Target, heme oxygenase from Actinomycetes: MTFSATLRTETMDDHQVANGAEFVRVLFDQRLSLAGFAALVAQHYFIYRVLEEATDAMADDPVAGPFASPELRRLPALEQDLAHLYGPEWASIIEPGPATVAYTERLREVAFTWPGGFVAHHYTRYLGDISGGQAVGAVTERQHGIVDHAGTRFYVFDRIPDRKAFKARYHELLNTSPWDEAERERIIEESRIAYRHNAAVFTDLERHLPQYLVAS

Starting nanobody, numbered sequentially along its chain: EVQLVESGGGVVQPGGSLRLSCAASGFLLVVFPMYWYRQAAGIERELIAAISPSDKTNYVDSVKGRFTISRDNSENTMYLQMNSLRAEDTGLYYCARPKSVNPFDDSPSPLIWGQGTLVTVSS

Predicted starting complex, target first:
Amino acid sequence: MTFSATLRTETMDDHQVANGAEFVRVLFDQRLSLAGFAALVAQHYFIYRVLEEATDAMADDPVAGPFASPELRRLPALEQDLAHLYGPEWASIIEPGPATVAYTERLREVAFTWPGGFVAHHYTRYLGDISGGQAVGAVTERQHGIVDHAGTRFYVFDRIPDRKAFKARYHELLNTSPWDEAERERIIEESRIAYRHNAAVFTDLERHLPQYLVAS
Amino acid sequence: EVQLVESGGGVVQPGGSLRLSCAASGFLLVVFPMYWYRQAAGIERELIAAISPSDKTNYVDSVKGRFTISRDNSENTMYLQMNSLRAEDTGLYYCARPKSVNPFDDSPSPLIWGQGTLVTVSS
């Protein structure tokens, strides 16, 4: 079994917990208000700001650097989304939740100095965005009558026209990276931690879910 | 370029009706809780109606049953339908938005105000 296949199999339970969050179910049921969607986008901003700082710090690392694809960069799209959703003062309006603070603290702990840790967090965010993000974007746009991706640009990867080919290259990078079995096990465990942080962000938002439901 | 512009005020007899509008620009109105306040001469502004992002509404007792807050997201506009108007409803009517929202803390936020629209109820 390839490393990329093992990584997927060994993190599947943690990934399913995150995808099974009530917040996510409400979104796909088209019961999430635009305010609730905006709250999620705000938490993404804080996470990707740190993750993309780490990407810049790792750009010249011989192991992590090959993963630092500029085509994946999300922060410019998030800033456009927030400016649309909250207006020009968006940066002073939004704040990170406690789970988001914990997630970004973990990113600073591992993703700036440990190439395997960087890849674990990079993989769990960006491959999820490319794979599942289209559905989130599409459902949200359909529910709220969004045109021209206004507020949903985070889910649009203009610079990746062939997502299947991009994911195949990403998996090849995982499978050819110079990690021994001990390092592979550390990367798997950090990826489980990353998915648990993802789930915790949804748990934070769920505490305020009644504020984010559309009226029936 | 955040703006709130109220309109629809005027002179009306007791028992009459008016519909106030609050046109928002520079942000999506549906993302924020929104408020109507009024200010009678010599009195501080008082909150009279609120609508949440989930369209839950609240009213002070003096207007409950007579006033209805609503919004049209496609027009980015909030409304206040005022029926059975009384002399004591006379005043400046303002729409307002909080300056910030924090989904993790319910602390009050300073407000952003419109310019107000005058409602006069007299015979």

All structures and outcomes here are computed rather than measured, so real binding may differ.

## Design 1: position 31

Problem: Val31, in the nanobody's CDR1 loop, rests against the target's Leu34 and Tyr86. What does Val31→Phe do?

Solution: It scores far below the starting sequence, which remains the working design. The nanobody can no longer be placed reliably on the target, possibly because a phenyl ring needs more room than this hydrophobic patch offers.

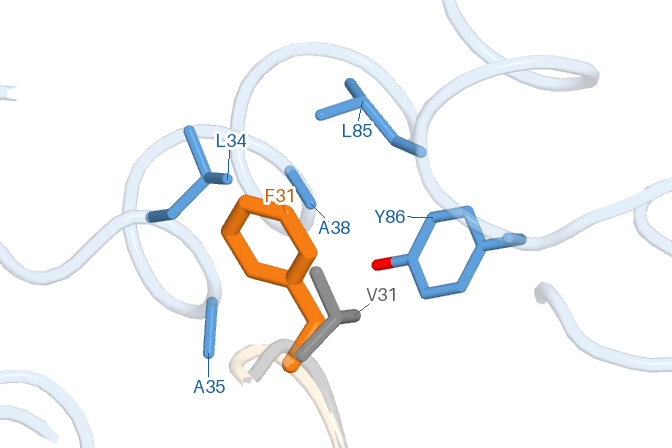
Val31→Phe is laid onto the earlier pose, with the old side chain gray, the new one orange, and target Leu34, Ala35, Ala38, Leu85 and Tyr86 blue. Each close-up shows one of several predicted models, with close polar atoms joined by dashes; the discussion ignores those that don't recur across predictions.

## Design 2: positions 97 and 101

Problem: In CDR3, Arg97 grazes target Ile93, and Val101 lightly touches target Tyr86 and Ile93. How does Arg97→Ala + Val101→His fare?

Solution: The pair is computed to be strongly unfavorable and is dropped. No dependable binding arrangement emerges. The larger, more polar histidine may suit these neighbors poorly, but either replacement could be responsible.

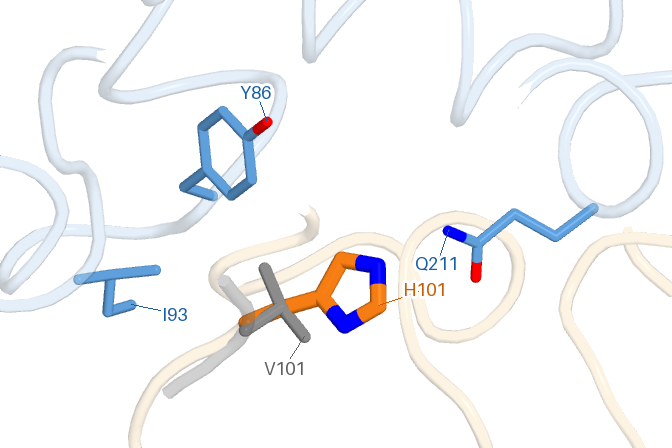
Val101→His is shown with target Tyr86, Ile93 and Gln211.

## Design 3: position 27

Problem: Phe27 in CDR1 makes only glancing contact with target Tyr86 and Gly87. What follows from Phe27→Arg?

Solution: The result scores far below the working design, so Phe27 stays. The complex becomes uncertain, which such faint contacts do not explain. Perhaps the aromatic ring supports the shape of CDR1 itself.

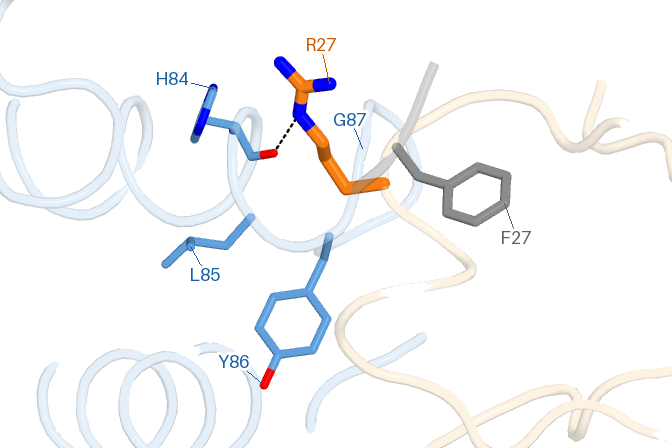
Phe27→Arg appears beside target His84, Leu85, Tyr86 and Gly87.

## Design 4: position 26

Problem: Gly26 in CDR1 just reaches target Gly87 and Pro88. How does Gly26→Tyr compare?

Solution: It scores about level with the working design and is not kept. The tyrosine lies against target Pro88, and binder Val101 gains a backbone hydrogen bond with target Ile93, but binder Val30 leaves target Leu34. These changes may cancel out.

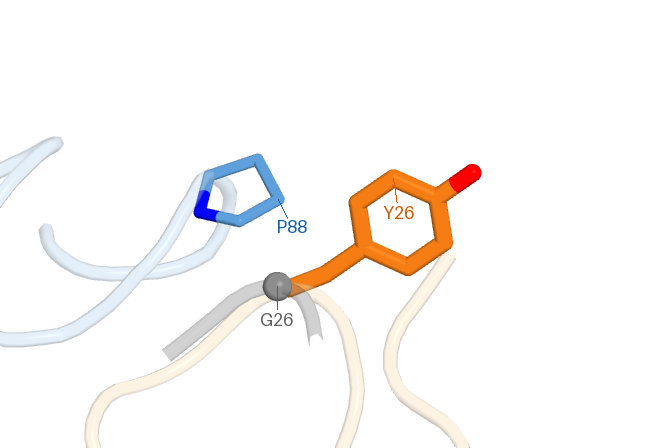
Gly26→Tyr is drawn with target Pro88.

## Design 5: position 54

Problem: Ser54 in CDR2 sits against target Gln211. What is the effect of Ser54→Gly?

Solution: The replacement is computed to be favorable and enters the working design. Gly54 forms backbone-to-backbone hydrogen bonds with target Gln211 and Ala215. Binder Pro53 meets target Tyr212, and binder Lys56 and Asp106 hydrogen-bond to the target's Pro210 backbone and His208, respectively, although binder Phe104 loses target Pro96. Small, flexible glycine probably lets the two backbones approach more closely.

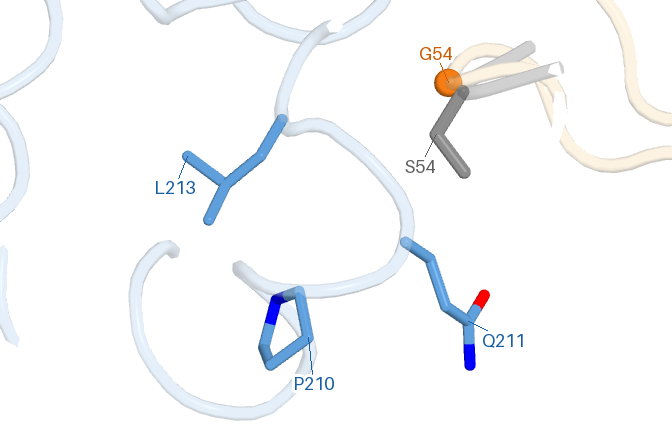
Ser54→Gly is shown near target Pro210, Gln211 and Leu213.

## Design 6: position 99

Problem: Lys99 in CDR3 only brushes target Ile93. Where does Lys99→Met stand?

Solution: It scores below the working design and is set aside. Methionine makes the same marginal contact with Ile93, so the contacts leave this result unexplained.

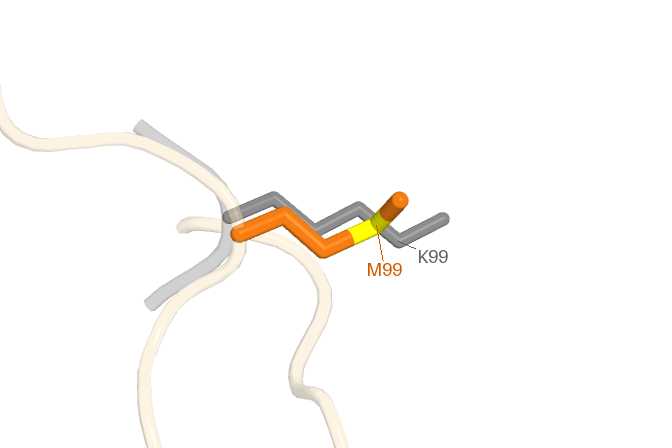
Lys99→Met is shown with no target residue near enough to draw.

## Design 7: positions 53 and 104

Problem: Pro53 in CDR2 contacts target Ala35 and Tyr212, while Phe104 in CDR3 nestles among target Gln43, Gly97, Pro98, Asp204 and Leu205. What happens with Pro53→Gln + Phe104→Gln?

Solution: This design scores far below the working design, and neither replacement is kept. No trustworthy complex is predicted. Flexible, polar glutamine plausibly cannot reproduce the packing of either ring, though the two effects cannot be separated here.

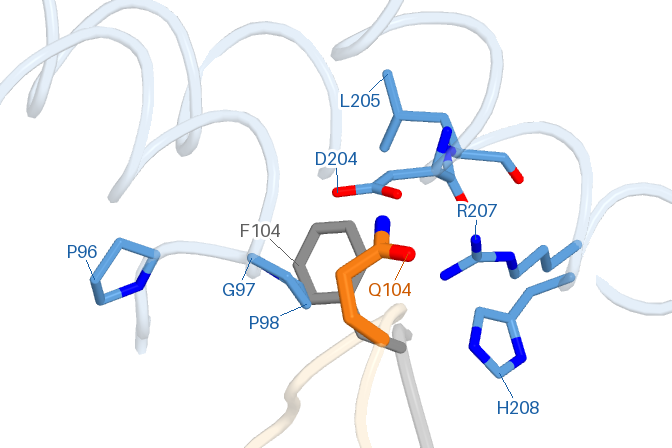
Phe104→Gln appears among target Pro96, Gly97, Pro98, Asp204, Leu205, Arg207 and His208.

## Design 8: position 31

Problem: Binder Val31 still lies against target Leu34 and Tyr86. How does Val31→Leu fare?

Solution: It is computed to be strongly unfavorable, and valine stays. As with phenylalanine, the nanobody's placement becomes uncertain. Both replacements are hydrophobic but larger than valine, suggesting that size and shape limit what fits here.

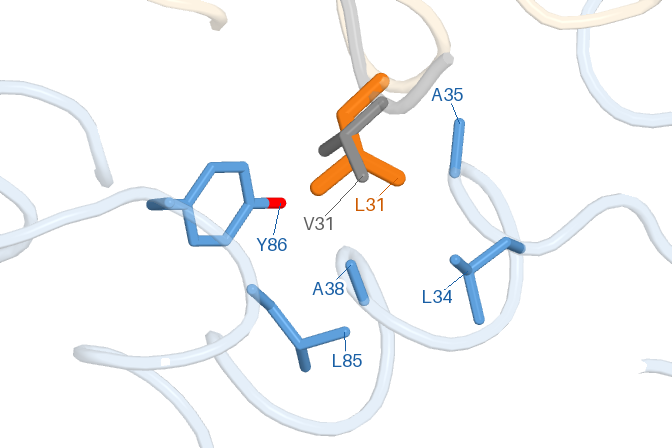
Val31→Leu is shown with target Leu34, Ala35, Ala38, Leu85 and Tyr86.

## Design 9: position 53

Problem: Binder Pro53 leans on target Ala35 and Tyr212. What does Pro53→Ile do?

Solution: Isoleucine scores below proline and is not adopted. It keeps both neighbors and adds target Gln211, with some new packing elsewhere. However, the hydrogen bonds from binder Gly54 and Lys56 to target Ala215 and Pro210 disappear, and binder Pro103 leaves target Tyr212. Proline's rigidity may hold CDR2 in a shape suited to those bonds.

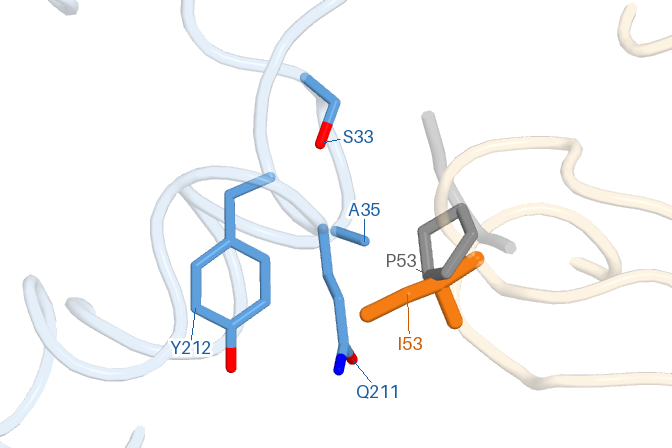
Pro53→Ile is drawn beside target Ser33, Ala35, Gln211 and Tyr212.

## Design 10: position 100

Problem: Ser100 in CDR3 rests on target Ile93. What comes of Ser100→Lys?

Solution: It scores above the working design and is carried forward. Lysine forms a salt bridge with target Glu95 and a hydrogen bond to the backbone of target Ser92. Its reach and positive charge likely outweigh the loss of a hydrogen bond between the binder's Pro103 backbone and target His208.

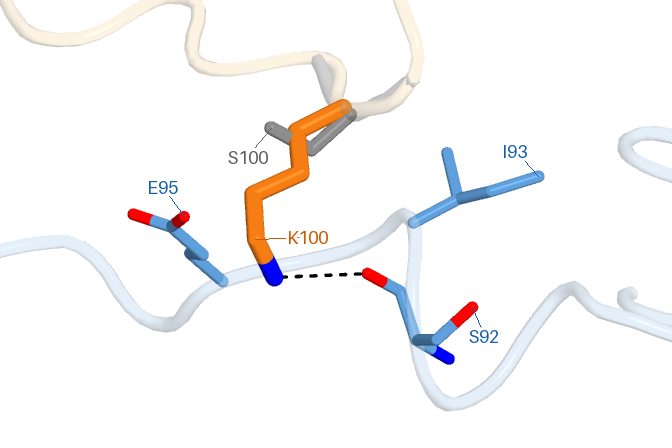
Ser100→Lys is shown with target Ser92, Ile93 and Glu95.

## Design 11: positions 28 and 55

Problem: Leu28 in CDR1 contacts target His84, and Asp55 in CDR2 skims target Ala215. How does Leu28→Asn + Asp55→Gly compare?

Solution: The pair is computed to be favorable, and both join the working design. Asn28 hydrogen-bonds to the backbone of target Leu85, and its own backbone pairs with that of target Tyr86. Gly55 still only skims Ala215. Binder Val31 and Lys100 gain packing against target Ala35 and Glu95, respectively. The new hydrogen bonds are a plausible cause, but neither replacement is tested alone.

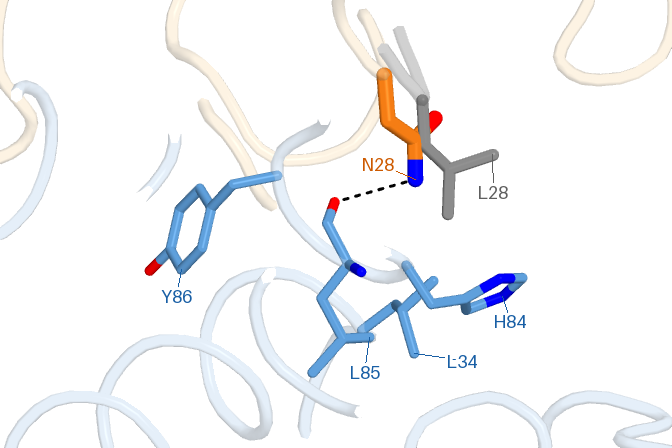
Leu28→Asn appears near target Leu34, His84, Leu85 and Tyr86.

## Design 12: position 101

Problem: Binder Val101 now presses against target Tyr86 and Ile93 and shares a backbone hydrogen bond with the latter. What is the effect of Val101→Ala?

Solution: Alanine scores below valine, which stays. The backbone bond and Tyr86 contact survive, but packing against Ile93 goes. Despite gains elsewhere, binder Val31, Ser52 and Pro53 also lose interactions. Valine's branched side chain probably fills space that alanine leaves empty.

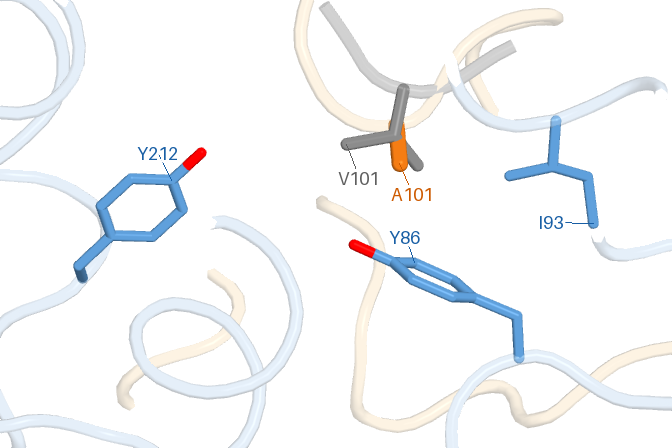
Val101→Ala is drawn with target Tyr86, Ile93 and Tyr212.

## Design 13: positions 52 and 58

Problem: In CDR2, Ser52 touches target Gln211 and hydrogen-bonds to its backbone, while Asn58 has no consistent target partner. What does Ser52→Asn + Asn58→Thr do?

Solution: The pair is computed to be roughly neutral, and the working design is unchanged. Asn52 touches Gln211 without the hydrogen bond, and Thr58 likewise finds no lasting partner. That bond seems dispensable in this setting.

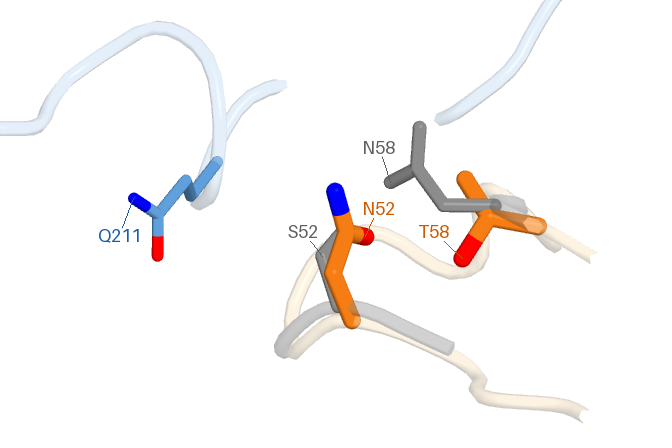
Ser52→Asn + Asn58→Thr is shown with target Gln211.

## Design 14: position 102

Problem: Asn102 in CDR3 hydrogen-bonds to target Glu95. Where does Asn102→Gly stand?

Solution: It scores below the working design and is dropped. Glycine only grazes target Glu95 and His208. Binder Pro103 gains contact with target Asp204 and Leu205, but binder Ser52, Pro53 and Val101 lose interactions. The missing hydrogen bond and a looser loop may both contribute.

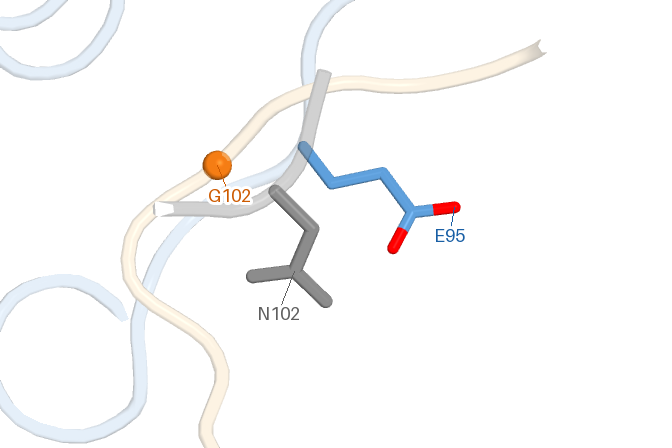
Asn102→Gly appears beside target Glu95.

## Design 15: positions 52 and 102

Problem: Binder Ser52 hydrogen-bonds to the target's Gln211 backbone, and binder Asn102 to target Glu95. What happens with Ser52→Asn + Asn102→Gly?

Solution: Computed to be strongly unfavorable, the combination is discarded. Asn52 scarcely reaches target Pro210 and Gln211, and Gly102 merely brushes target Tyr212. Binder Pro103 gains target His208, but binder Pro53 loses target Tyr212, and binder Phe104 loses its hold on target Leu205 and Arg207. The drop exceeds that for Asn102→Gly alone, so Ser52 may matter more once CDR3 is loosened.

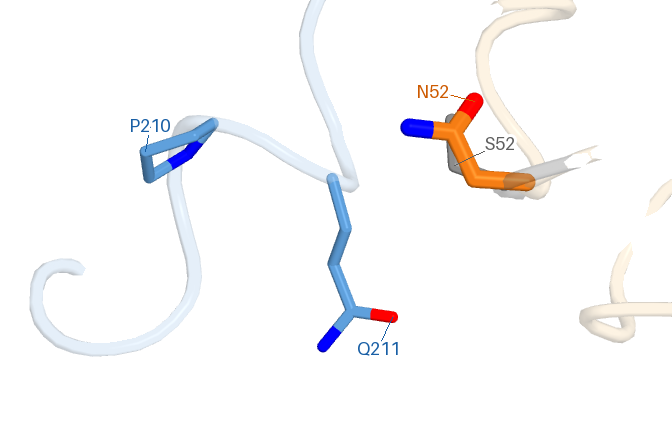
Ser52→Asn is drawn near target Pro210 and Gln211.

## Design 16: position 56

Problem: Lys56 in CDR2 now makes only faint contact with target Ala215. How does Lys56→Gly fare?

Solution: It scores about the same as the working design and is not adopted. Glycine keeps the faint contact, suggesting that the lysine side chain contributes little at this stage.

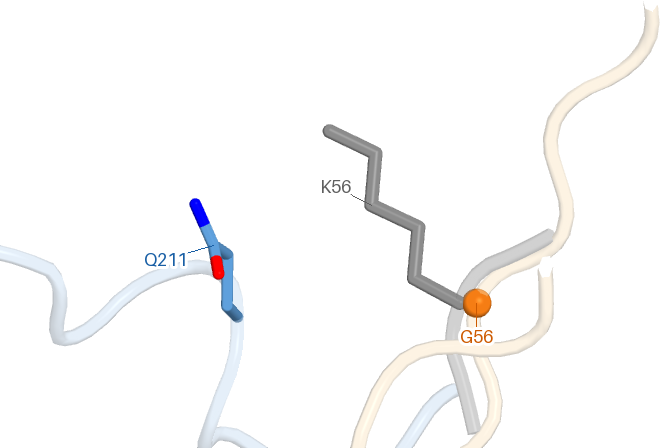
Lys56→Gly is shown with target Gln211.

## Design 17: position 103

Problem: Pro103 in CDR3 lies against target Tyr212. What follows from Pro103→Ser?

Solution: The replacement is computed to be unfavorable, so proline stays. The serine backbone hydrogen-bonds to target His208, but the Tyr212 packing is gone. Binder Asn102 switches its hydrogen bond from target Glu95 to Tyr212, and binder Ser52 and Pro53 lose interactions with target Gln211 and Tyr212. Proline probably supplies both a packing surface and a restraint on the loop.

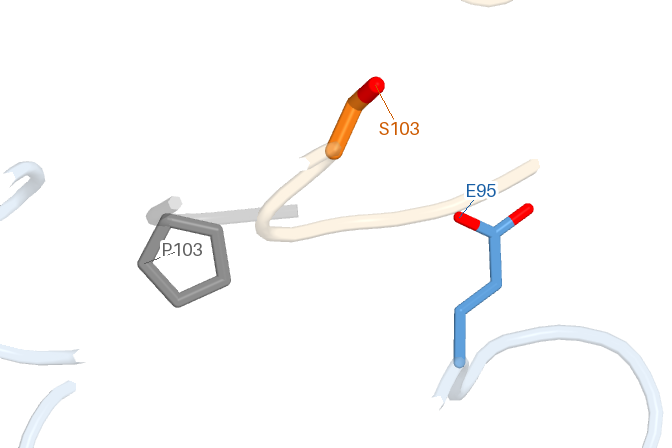
Pro103→Ser is shown near target Glu95, with the old binder laid onto the new pose.

## The resulting nanobody

The best design carries Leu28→Asn + Ser54→Gly + Asp55→Gly + Ser100→Lys. It scores far above the start, and its interface is predicted with confidence.

Final sequence: EVQLVESGGGVVQPGGSLRLSCAASGFNLVVFPMYWYRQAAGIERELIAAISPGGKTNYVDSVKGRFTISRDNSENTMYLQMNSLRAEDTGLYYCARPKKVNPFDDSPSPLIWGQGTLVTVSS

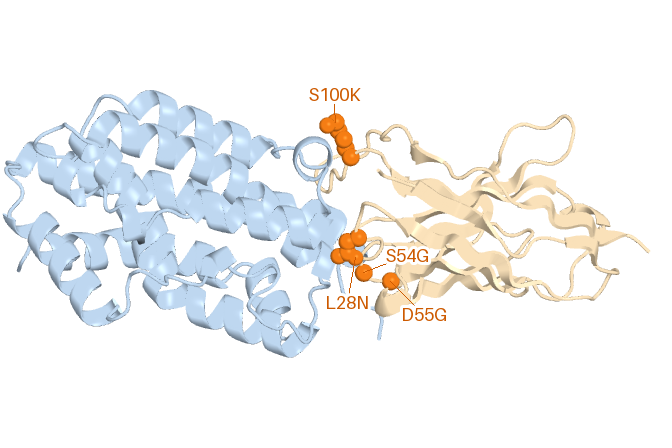
The whole final complex shows the target in pale blue, the binder in pale orange and the side chains that differ from the start as orange spheres.

## What does this target want from a binder?

The predictions favor closely fitted hydrophobic side chains against target Leu34, Ala35, Tyr86 and Ile93, a surface covered by binder Val31, Phe32 and Val101. They also favor keeping the aromatic Phe104 of the binder among target Gln43, Gly97, Pro98, Asp204 and Leu205, although it is never replaced alone.

Around these contacts, the favored design bonds to the target's backbone through a small polar side chain at binder position 28 and a glycine at 54. Target Glu95 is met by a long, positive side chain at binder position 100 and a hydrogen-bond donor at 102. Prolines at binder positions 53 and 103 lie against target Tyr212 and probably steady their loops.

The predictions disfavor enlarging the binder's Val31, trimming Val101 or Asn102, and replacing either proline. They also favor retaining binder Phe27 and Lys99, a reminder that a residue with little target contact is not necessarily free to change.